Shaping an antibody against a HEAT repeat protein

A surface that mixes oily side chains with charges of both signs is awkward to bind, because covering the oily parts risks cutting the charges off from water. This mostly helical site, on a HEAT repeat domain-containing protein from a Gammaproteobacteria bacterium, posed that problem for an antibody Fv. All structures and outcomes here were computed, with a prediction rather than an assay deciding each comparison.

Target: MNREEMFMQLMAVARETPETRRQLVTILSQEAFHRQSLLGTLLEDLRMRGAPVEFIECIGFLRDDDTAARALELLRG

Starting antibody: VH: EVQLQQSGPELVKPGASVKISCKASGYTFTKHAMNWVKQSPEKSLEWIGEMYIGLDEATYNQNFKAKATLTVDQSSSTAYMQLKSLTSEDSAVYYCARGRQSKTPSGHRGMDVWGTGTTVTVSS VL: DIQMTQSPASLSASVGATVTITCRTSENINNRLAWYQQRQGKSPQLLVYAASTLADGVPSRFSGSGSGTQYSLKINSLQSEDVARYYCQHFFGLPWTFGGGTQLEIK

A model of the two together, with the target as the first chain:
């Protein structure tokens, strides 16, 4: 599965999971510095809890500004 | 068939470095995290760290952060571990081990496929 | 670090016997525990994950159980090929630590 496919799967899962959608919108709505800090904290927590590899990687991709902007648009629309 | 083929044994002098390879086959390399484990007579099994291949990022056991560096080459489906500043305490068998792919949010882990092992012997 | 205490350190039993190996943890690990088998001169193999789920291809005579801070691996109808060293490992918080191992022999 390539990066684009993983991104779209994350978006689909998030749209159908109200708590996840809400959490991501909150994080992605922050300024870049705060967003990247919050995502770093989330990644540390997910790594410690042993979350699915694909989920961890997709959350990691959201640290990229263009990817984050695209995700916020998809989750709000 | 899923296989993790590791590089051959290493006999090295104190203070040197060694780079161990782990070539994966039979599965999609990026779908599983790659772990590294040390097996020594004194301490049994110790987890060194885990590489998230699609991110090219690793999480380390803090006791190994100064000793080990994990890298990957996705084009060749090969994971690497470099050990530096070797001492006799680093003499051990080192394994790469594939993490289970979990489809659930709970993330039930395990190392489901282990490499062939690489013996590192640090001479006095 | 979460401490993993396996007992016994070694045991010997006859073919056909039932044996139990225990793994005690220094804190609740919420069933995030795996069991491995390592035969002499071989790489470890996953037997059980999530405390009680049998890995693919593992004979049904193996079973895992427990919760909280106490976990067990049970081997029914012990066979000669079960001679190995057995390890528990947790995945609750970093670092992920292993038990010290249990050596099983056939007498």
């Amino acid at each position: 599965m390539n990066r684009e496919e993983m991104f779209m799967q994350l978006m689909a899962v998030a749209r159908e999971t109200p708590e996840t959608r809400r959490q991501l919108v909150t994080i992605l709505s922050q300024e870049a510095f705060h967003r990247q800090s919050l995502l770093g904290t989330l990644l540390e927590d997910l790594r410690m809890r042993g979350a699915p590899v694909e989920f961890i990687e997709c959350i990691g991709f959201l640290r990229d500004d263009d990817t984050a902007a695209r995700a916020l648009e998809l989750l709000r629309g | 068939e899923v296989q993790l083929q590791q590089s051959g044994p290493e006999l090295v002098k104190p203070g040197a470095s060694v780079k161990i390879s782990c070539k994966a086959s039979g599965y999609t390399f990026t779908k599983h995290a790659m772990n590294w484990v040390k097996q020594s007579p004194e301490k049994s099994l110790e987890w060194i760290g885990e590489m998230y291949i699609g991110l090219d990022e690793a999480t380390y056991n803090q006791n190994f952060k100064a000793k080990a560096t994990l890298t990957v080459d996705q084009s060749s489906s090969t994971a690497y571990m470099q050990l530096k500043s070797l001492t006799s305490e680093d003499s051990a068998v080192y394994y790469c081990a594939r993490g289970r792919q979990s489809k659930t949010p709970s993330g039930h882990r395990g190392m489901d496929v282990w490499g062939t092992g690489t013996t590192v012997t640090v001479s006095s | 670090d979460i401490q993993m205490t396996q007992s016994p350190a070694s045991l010997s039993a006859s073919v056909g016997a039932t044996v139990t190996i225990t793994c005690r943890t220094s804190e609740n690990i919420n069933n995030r525990l795996a069991w491995y088998q390592q035969r002499q001169g071989k790489s470890p193999q996953l037997l059980v994950y999530a405390a009680s789920t049998l890995a693919d291809g593992v004979p049904s005579r193996f079973s895992g159980s427990g919760s909280g801070t106490q976990y067990s691996l049970k081997i029914n109808s012990l066979q000669s090929e079960d001679v190995a060293r057995y390890y528990c490992q947790h995945f609750f918080g970093l670092p992920w630590t292993f038990g010290g191992g249990t050596q099983l022999e056939i007498k």

Numbering runs sequentially along each chain. Antibody residues are marked heavy or light, and all others belong to the target. Each design was built on the best so far, called the reference, and compared with it.

The first replacement was heavy G107E in CDR-H3, made while the antibody had no reliable pose or assignable contacts. Predicted binding was lower. The glutamate version also lacked a reliable pose, leaving no structural explanation, and the start remained the reference.

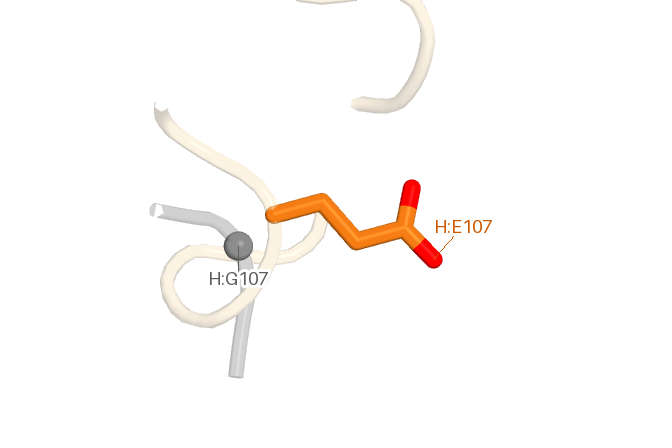
Heavy G107E, with no target residue near enough to draw; close-ups show old side chains in gray, new ones in orange and target residues in blue. Dashes in these pictures mark polar contacts in a single prediction; a bond that most other predictions lack is treated as absent in the text.

The next design combined heavy G54R in CDR-H2 with light G93N and L94I in CDR-L3, again without known contacts. According to the model, the trio likely enhanced binding, and it became the reference. A pose emerged in which heavy Arg54 hydrogen-bonded to the Met1 backbone and lay against Met6 and Glu57. Light Ile94 rested on Met48, which light Asn93 only grazed. The credit could not be divided from this comparison.

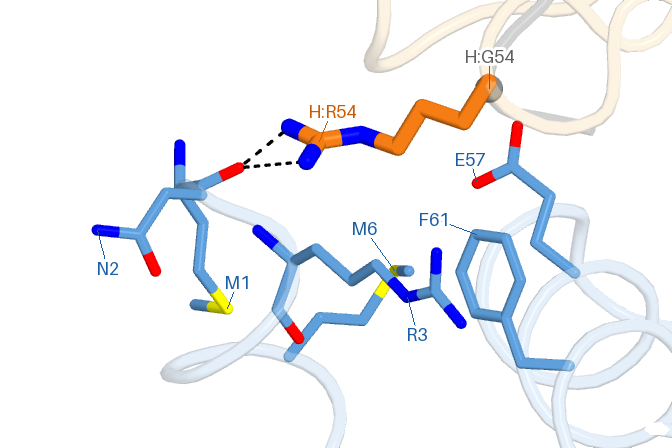
Heavy G54R beside target Met1, Met6, Glu57 and Phe61.

Heavy Y52D, heavy G107T and light R32W came together. Heavy Tyr52 had covered Arg47, Val53 and Ile56, heavy Gly107 had brushed Gly50 and Pro52, and light Arg32 had hydrogen-bonded to the Arg49 backbone. The combination seemed to hurt predicted binding badly. No dependable pose remained, perhaps because a charge now faced hydrophobic residues or a backbone bond was lost, though any of the three could have been responsible.

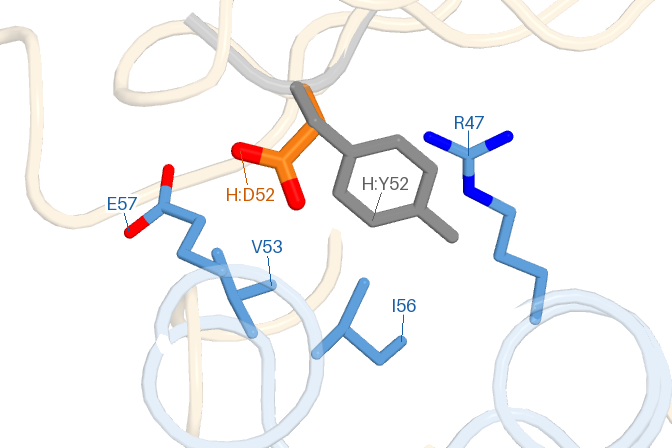
Heavy Y52D overlaid on the reference pose near target Arg47, Val53, Ile56 and Glu57.

Heavy R100L replaced a CDR-H3 arginine that had no consistent target contact. The design ranked above the reference as a predicted binder and took its place. The leucine made no consistent contact either, but heavy Arg54 now reached Phe61, and heavy Glu57 settled against Arg47. The benefit was presumably indirect, perhaps through the shape of the loop.

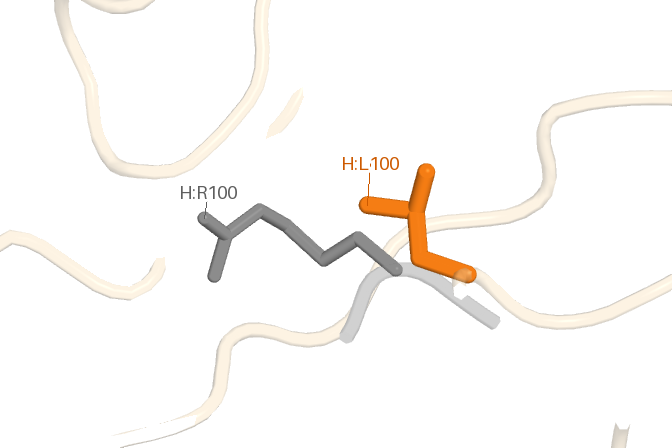
Heavy R100L, with no target residue near enough to draw.

Heavy L55A shortened a CDR-H2 leucine that lay across Glu57, Gly60 and Phe61. Computed binding was far lower, and the pose became uncertain. A glycine leaves a shallow hollow on a helix, and alanine was probably too small to fill this one and reach the neighboring ring.

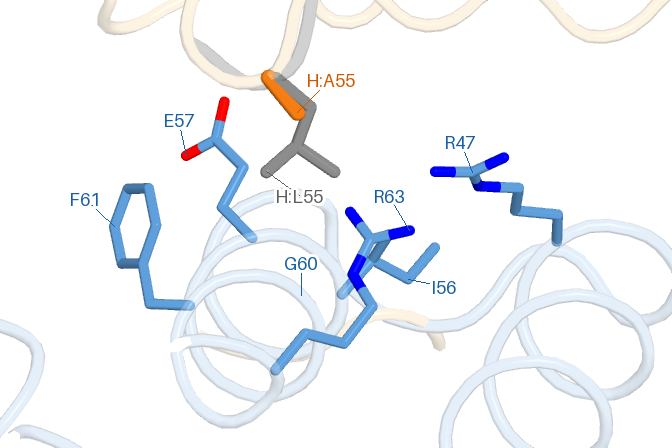
Heavy L55A overlaid on the reference pose near target Glu57, Gly60 and Phe61.

Heavy K31I changed a CDR-H1 lysine resting on Met1. The model suggested essentially no effect on binding, so the reference stayed. Isoleucine only skimmed Met1, implying that this contact contributed little.

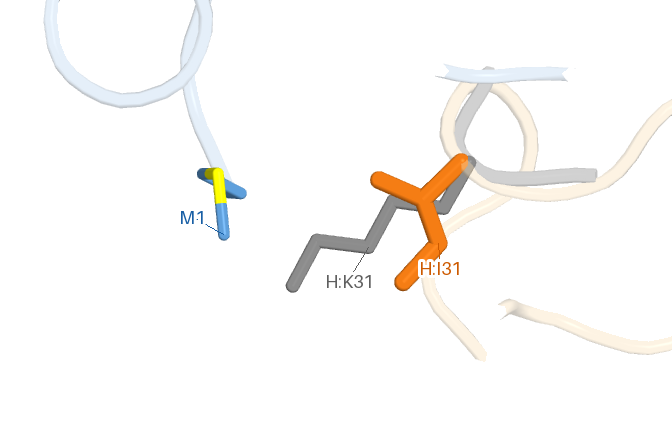
Heavy K31I beside target Met1.

Heavy P105E, heavy R109E and light F91L were tried together. Heavy Pro105 had grazed Pro52, heavy Arg109 had lain on Gly50 and hydrogen-bonded to the Ala51 backbone, and light Phe91 had no regular contact. The set appeared to damage predicted binding severely, leaving no trustworthy pose. Glutamate cannot donate arginine's hydrogen bond, which offered one explanation, but the replacements were not separated.

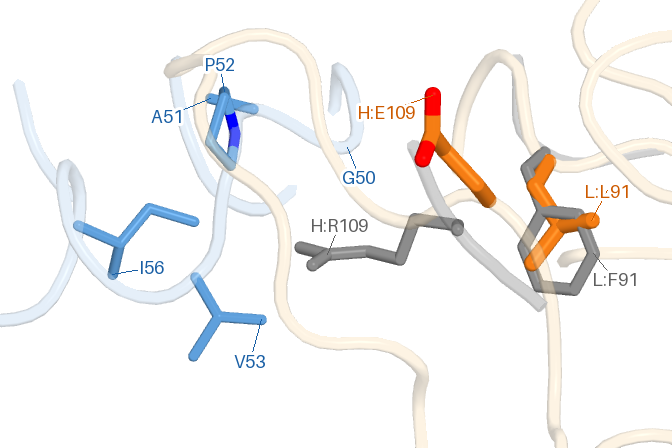
Heavy R109E and light F91L overlaid on the reference pose near target Gly50, Ala51 and Pro52.

Heavy R109K altered that same contact with Gly50 and Ala51 while keeping the positive charge. The design fell below the reference in predicted binding. Lysine bonded to the Arg47 backbone instead and leaned on Met48 and Gly50. The pose shifted, and although heavy His108 gained a backbone bond to Gly50, light Arg32 lost its bond to Arg49. Charge alone apparently could not substitute for arginine's flat, hydrogen-bonding tip.

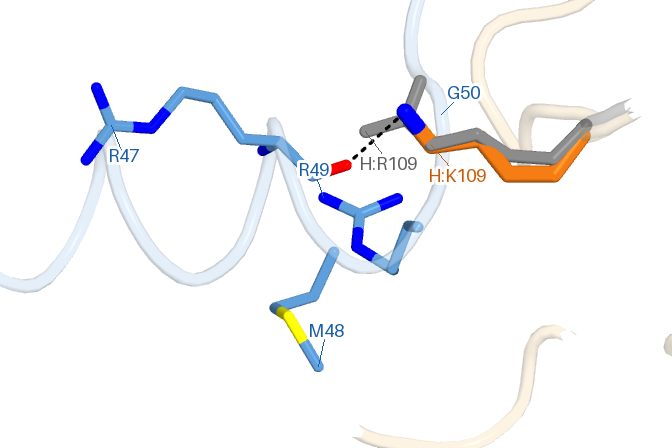
Heavy R109K near target Arg47, Met48, Arg49 and Gly50.

Heavy L55D put an acid in place of the leucine covering Glu57, Gly60 and Phe61. Expected binding was much lower, with no settled pose. Like alanine, aspartate lacked leucine's hydrophobic bulk, and it may also have been repelled by Glu57.

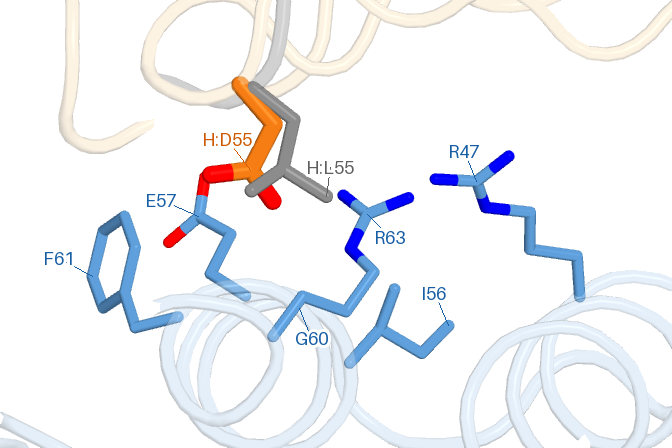
Heavy L55D overlaid on the reference pose near target Glu57, Gly60 and Phe61.

Heavy P105W enlarged the CDR-H3 residue that had only brushed Pro52. The model indicated stronger binding, making this the reference. Tryptophan spread over Gln9, Leu10, Glu54, Phe55 and Cys58, and its broad ring probably buried a largely hydrophobic patch beyond proline's reach.

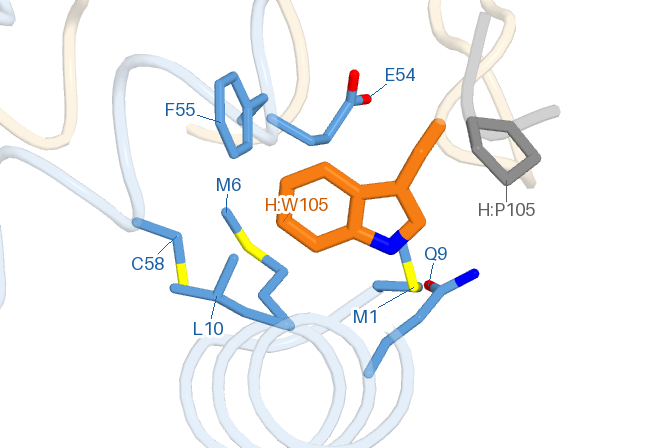
Heavy P105W among target Gln9, Leu10, Glu54, Phe55 and Cys58.

Heavy R109G removed the side chain that by now hydrogen-bonded to the backbones of both Gly50 and Ala51. This looked very harmful to predicted binding, and the pose was no longer reliable. Together with the lysine result, it suggested that arginine anchored this target loop, although glycine may also have loosened CDR-H3.

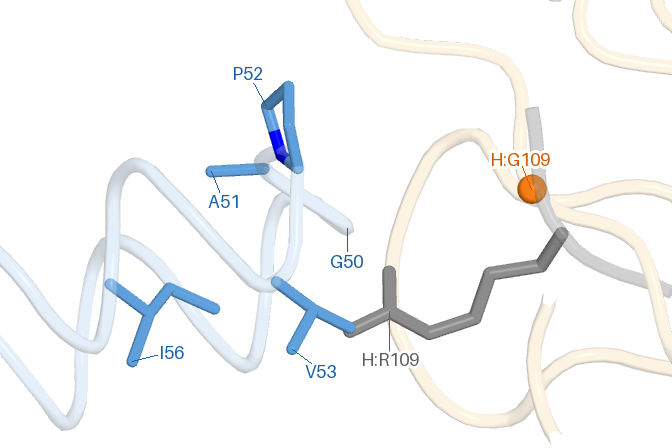
Heavy R109G near target Gly50, Ala51 and Pro52.

Heavy R54K exchanged an arginine that bonded to the Met1 backbone, lay against Met6 and Phe61, and formed a salt bridge with Glu57. The design ranked far below the reference as a predicted binder. No convincing pose survived, probably because lysine's compact tip could not serve all those partners at once.

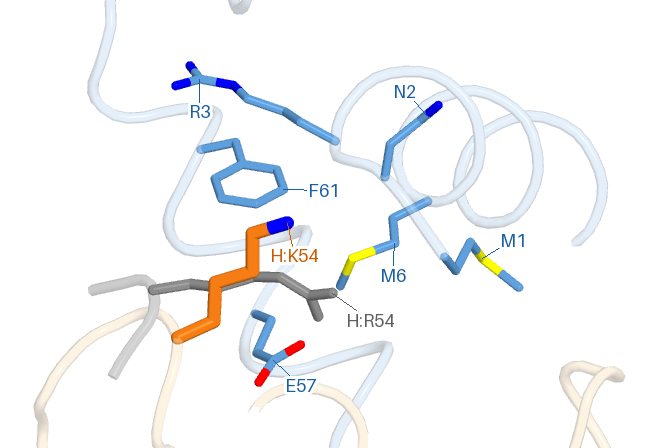
Heavy R54K near target Met1, Met6, Glu57 and Phe61.

Heavy R54G returned the same arginine, with its hold on Met1, Met6, Glu57 and Phe61, to the original glycine. Modelled binding was far lower. Glycine made just a backbone bond to Glu57, and the pose shifted, forming new hydrogen bonds elsewhere but drawing heavy Trp105 off Gln9 and Leu10. This isolated one member of the earlier trio and suggested that the arginine helped position the whole antibody.

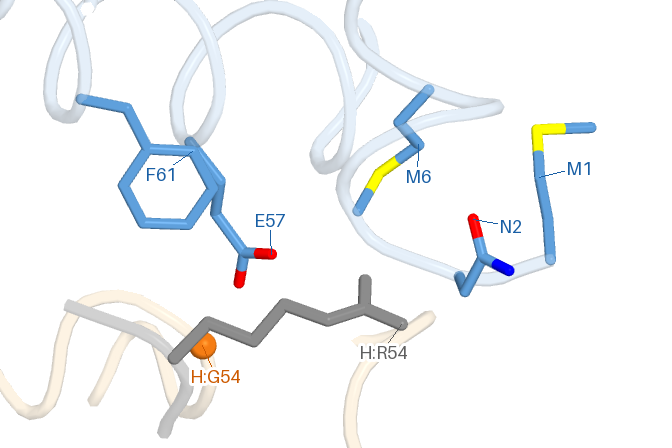
Heavy R54G near target Met1, Met6, Glu57 and Phe61.

Heavy Y52S took away the ring covering Arg47, Val53 and Ile56. By the model's account, binding was likely unchanged, and tyrosine was retained. Serine hydrogen-bonded to Glu57, perhaps offsetting the lost packing. The earlier setback involving aspartate here was therefore hard to blame on loss of the ring alone.

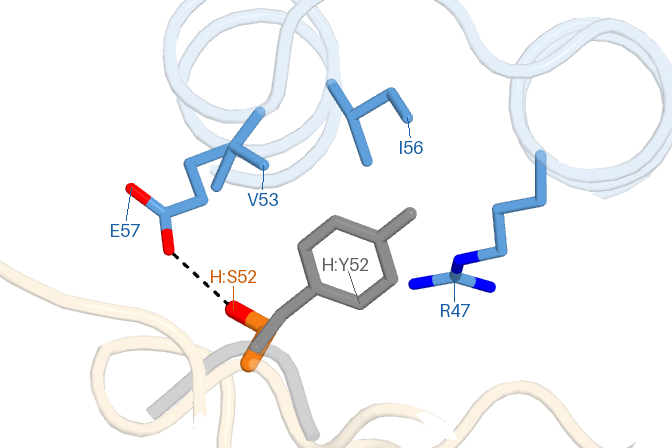
Heavy Y52S near target Arg47, Val53, Ile56 and Glu57.

Heavy S102D replaced a CDR-H3 serine whose backbone hydrogen-bonded to Glu54. It seemed to help predicted binding greatly and was carried forward. The aspartate made only glancing contact with Pro52 and Glu54, which did not explain the gain. However, heavy Arg54 added a salt bridge to Glu54, and heavy Trp105 extended onto Met1 and Pro52, hinting at a better-seated loop.

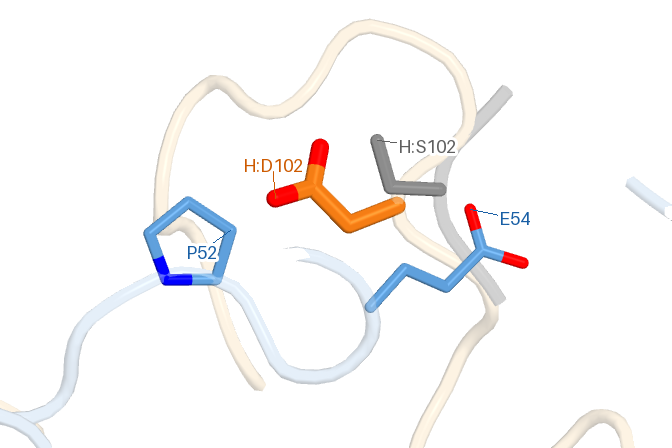
Heavy S102D beside target Pro52 and Glu54.

Heavy W105P restored proline where tryptophan now touched Met1, Gln9, Leu10, Val13, Pro52, Phe55 and Cys58 and hydrogen-bonded to Glu54. The design placed below the reference in predicted binding. Proline merely grazed Pro52, while heavy Ala33 lost Val53 and light Arg32 lost a bond to Gly50. The large ring probably steadied contacts beyond its own patch.

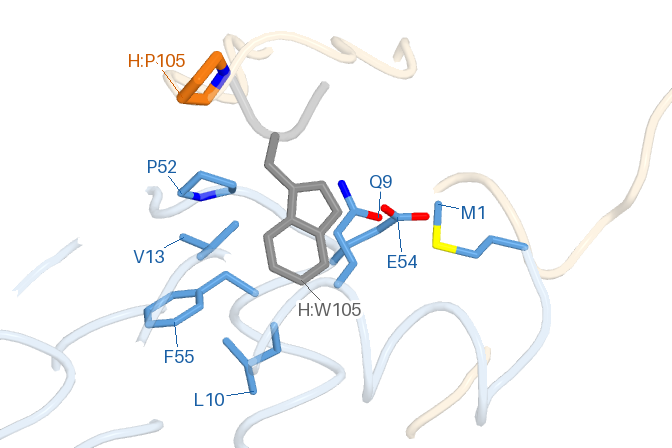
Heavy W105P near target Leu10, Val13, Pro52, Glu54 and Phe55.

Light I94R changed the residue that rested on Met48 and shared a backbone hydrogen bond with it. Predicted binding was much lower. Arginine kept both interactions and added a salt bridge to Glu44, so the contacts did not account for the drop.

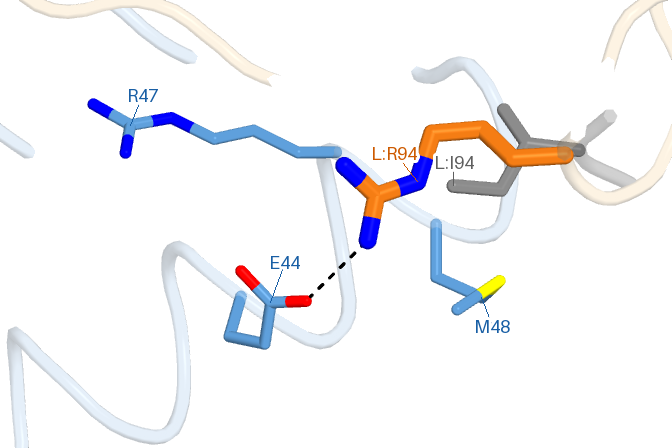
Light I94R near target Glu44, Arg47 and Met48.

The best design overall carried heavy G54R, R100L, S102D and P105W with light G93N and L94I. It had a confidently modelled interface and ranked far above the start as a predicted binder.

Final antibody: VH: EVQLQQSGPELVKPGASVKISCKASGYTFTKHAMNWVKQSPEKSLEWIGEMYIRLDEATYNQNFKAKATLTVDQSSSTAYMQLKSLTSEDSAVYYCARGLQDKTWSGHRGMDVWGTGTTVTVSS VL: DIQMTQSPASLSASVGATVTITCRTSENINNRLAWYQQRQGKSPQLLVYAASTLADGVPSRFSGSGSGTQYSLKINSLQSEDVARYYCQHFFNIPWTFGGGTQLEIK

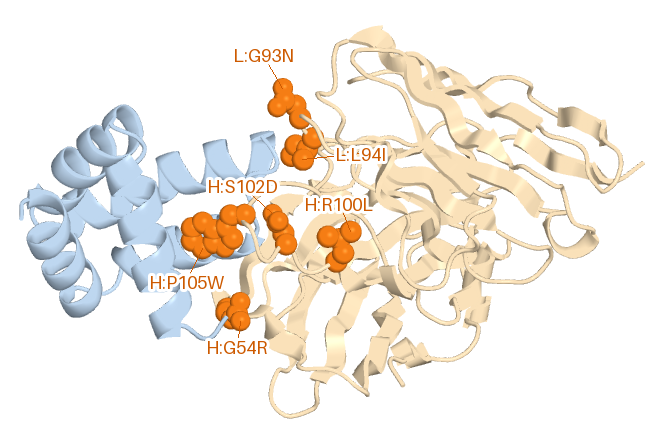
The final complex, with the target in pale blue, the antibody in pale orange and side chains differing from the start as orange spheres.

The predictions favored arginine at heavy 54, spanning Met1, Met6, Phe61 and the acids Glu54 and Glu57, and at heavy 109, bonding to the Gly50 and Ala51 backbone. They favored hydrophobic bulk nearby, with leucine at heavy 55 over Gly60 and Phe61 and tryptophan at heavy 105 over Leu10 and Phe55. Aspartate at heavy 102 and leucine at heavy 100 appeared to help indirectly, while heavy 31 and 52 each tolerated an alternative. The changes to avoid, by these predictions, were lysine or glycine at either anchoring arginine, a small or acidic residue at heavy 55, proline at heavy 105, and arginine in place of isoleucine at light 94.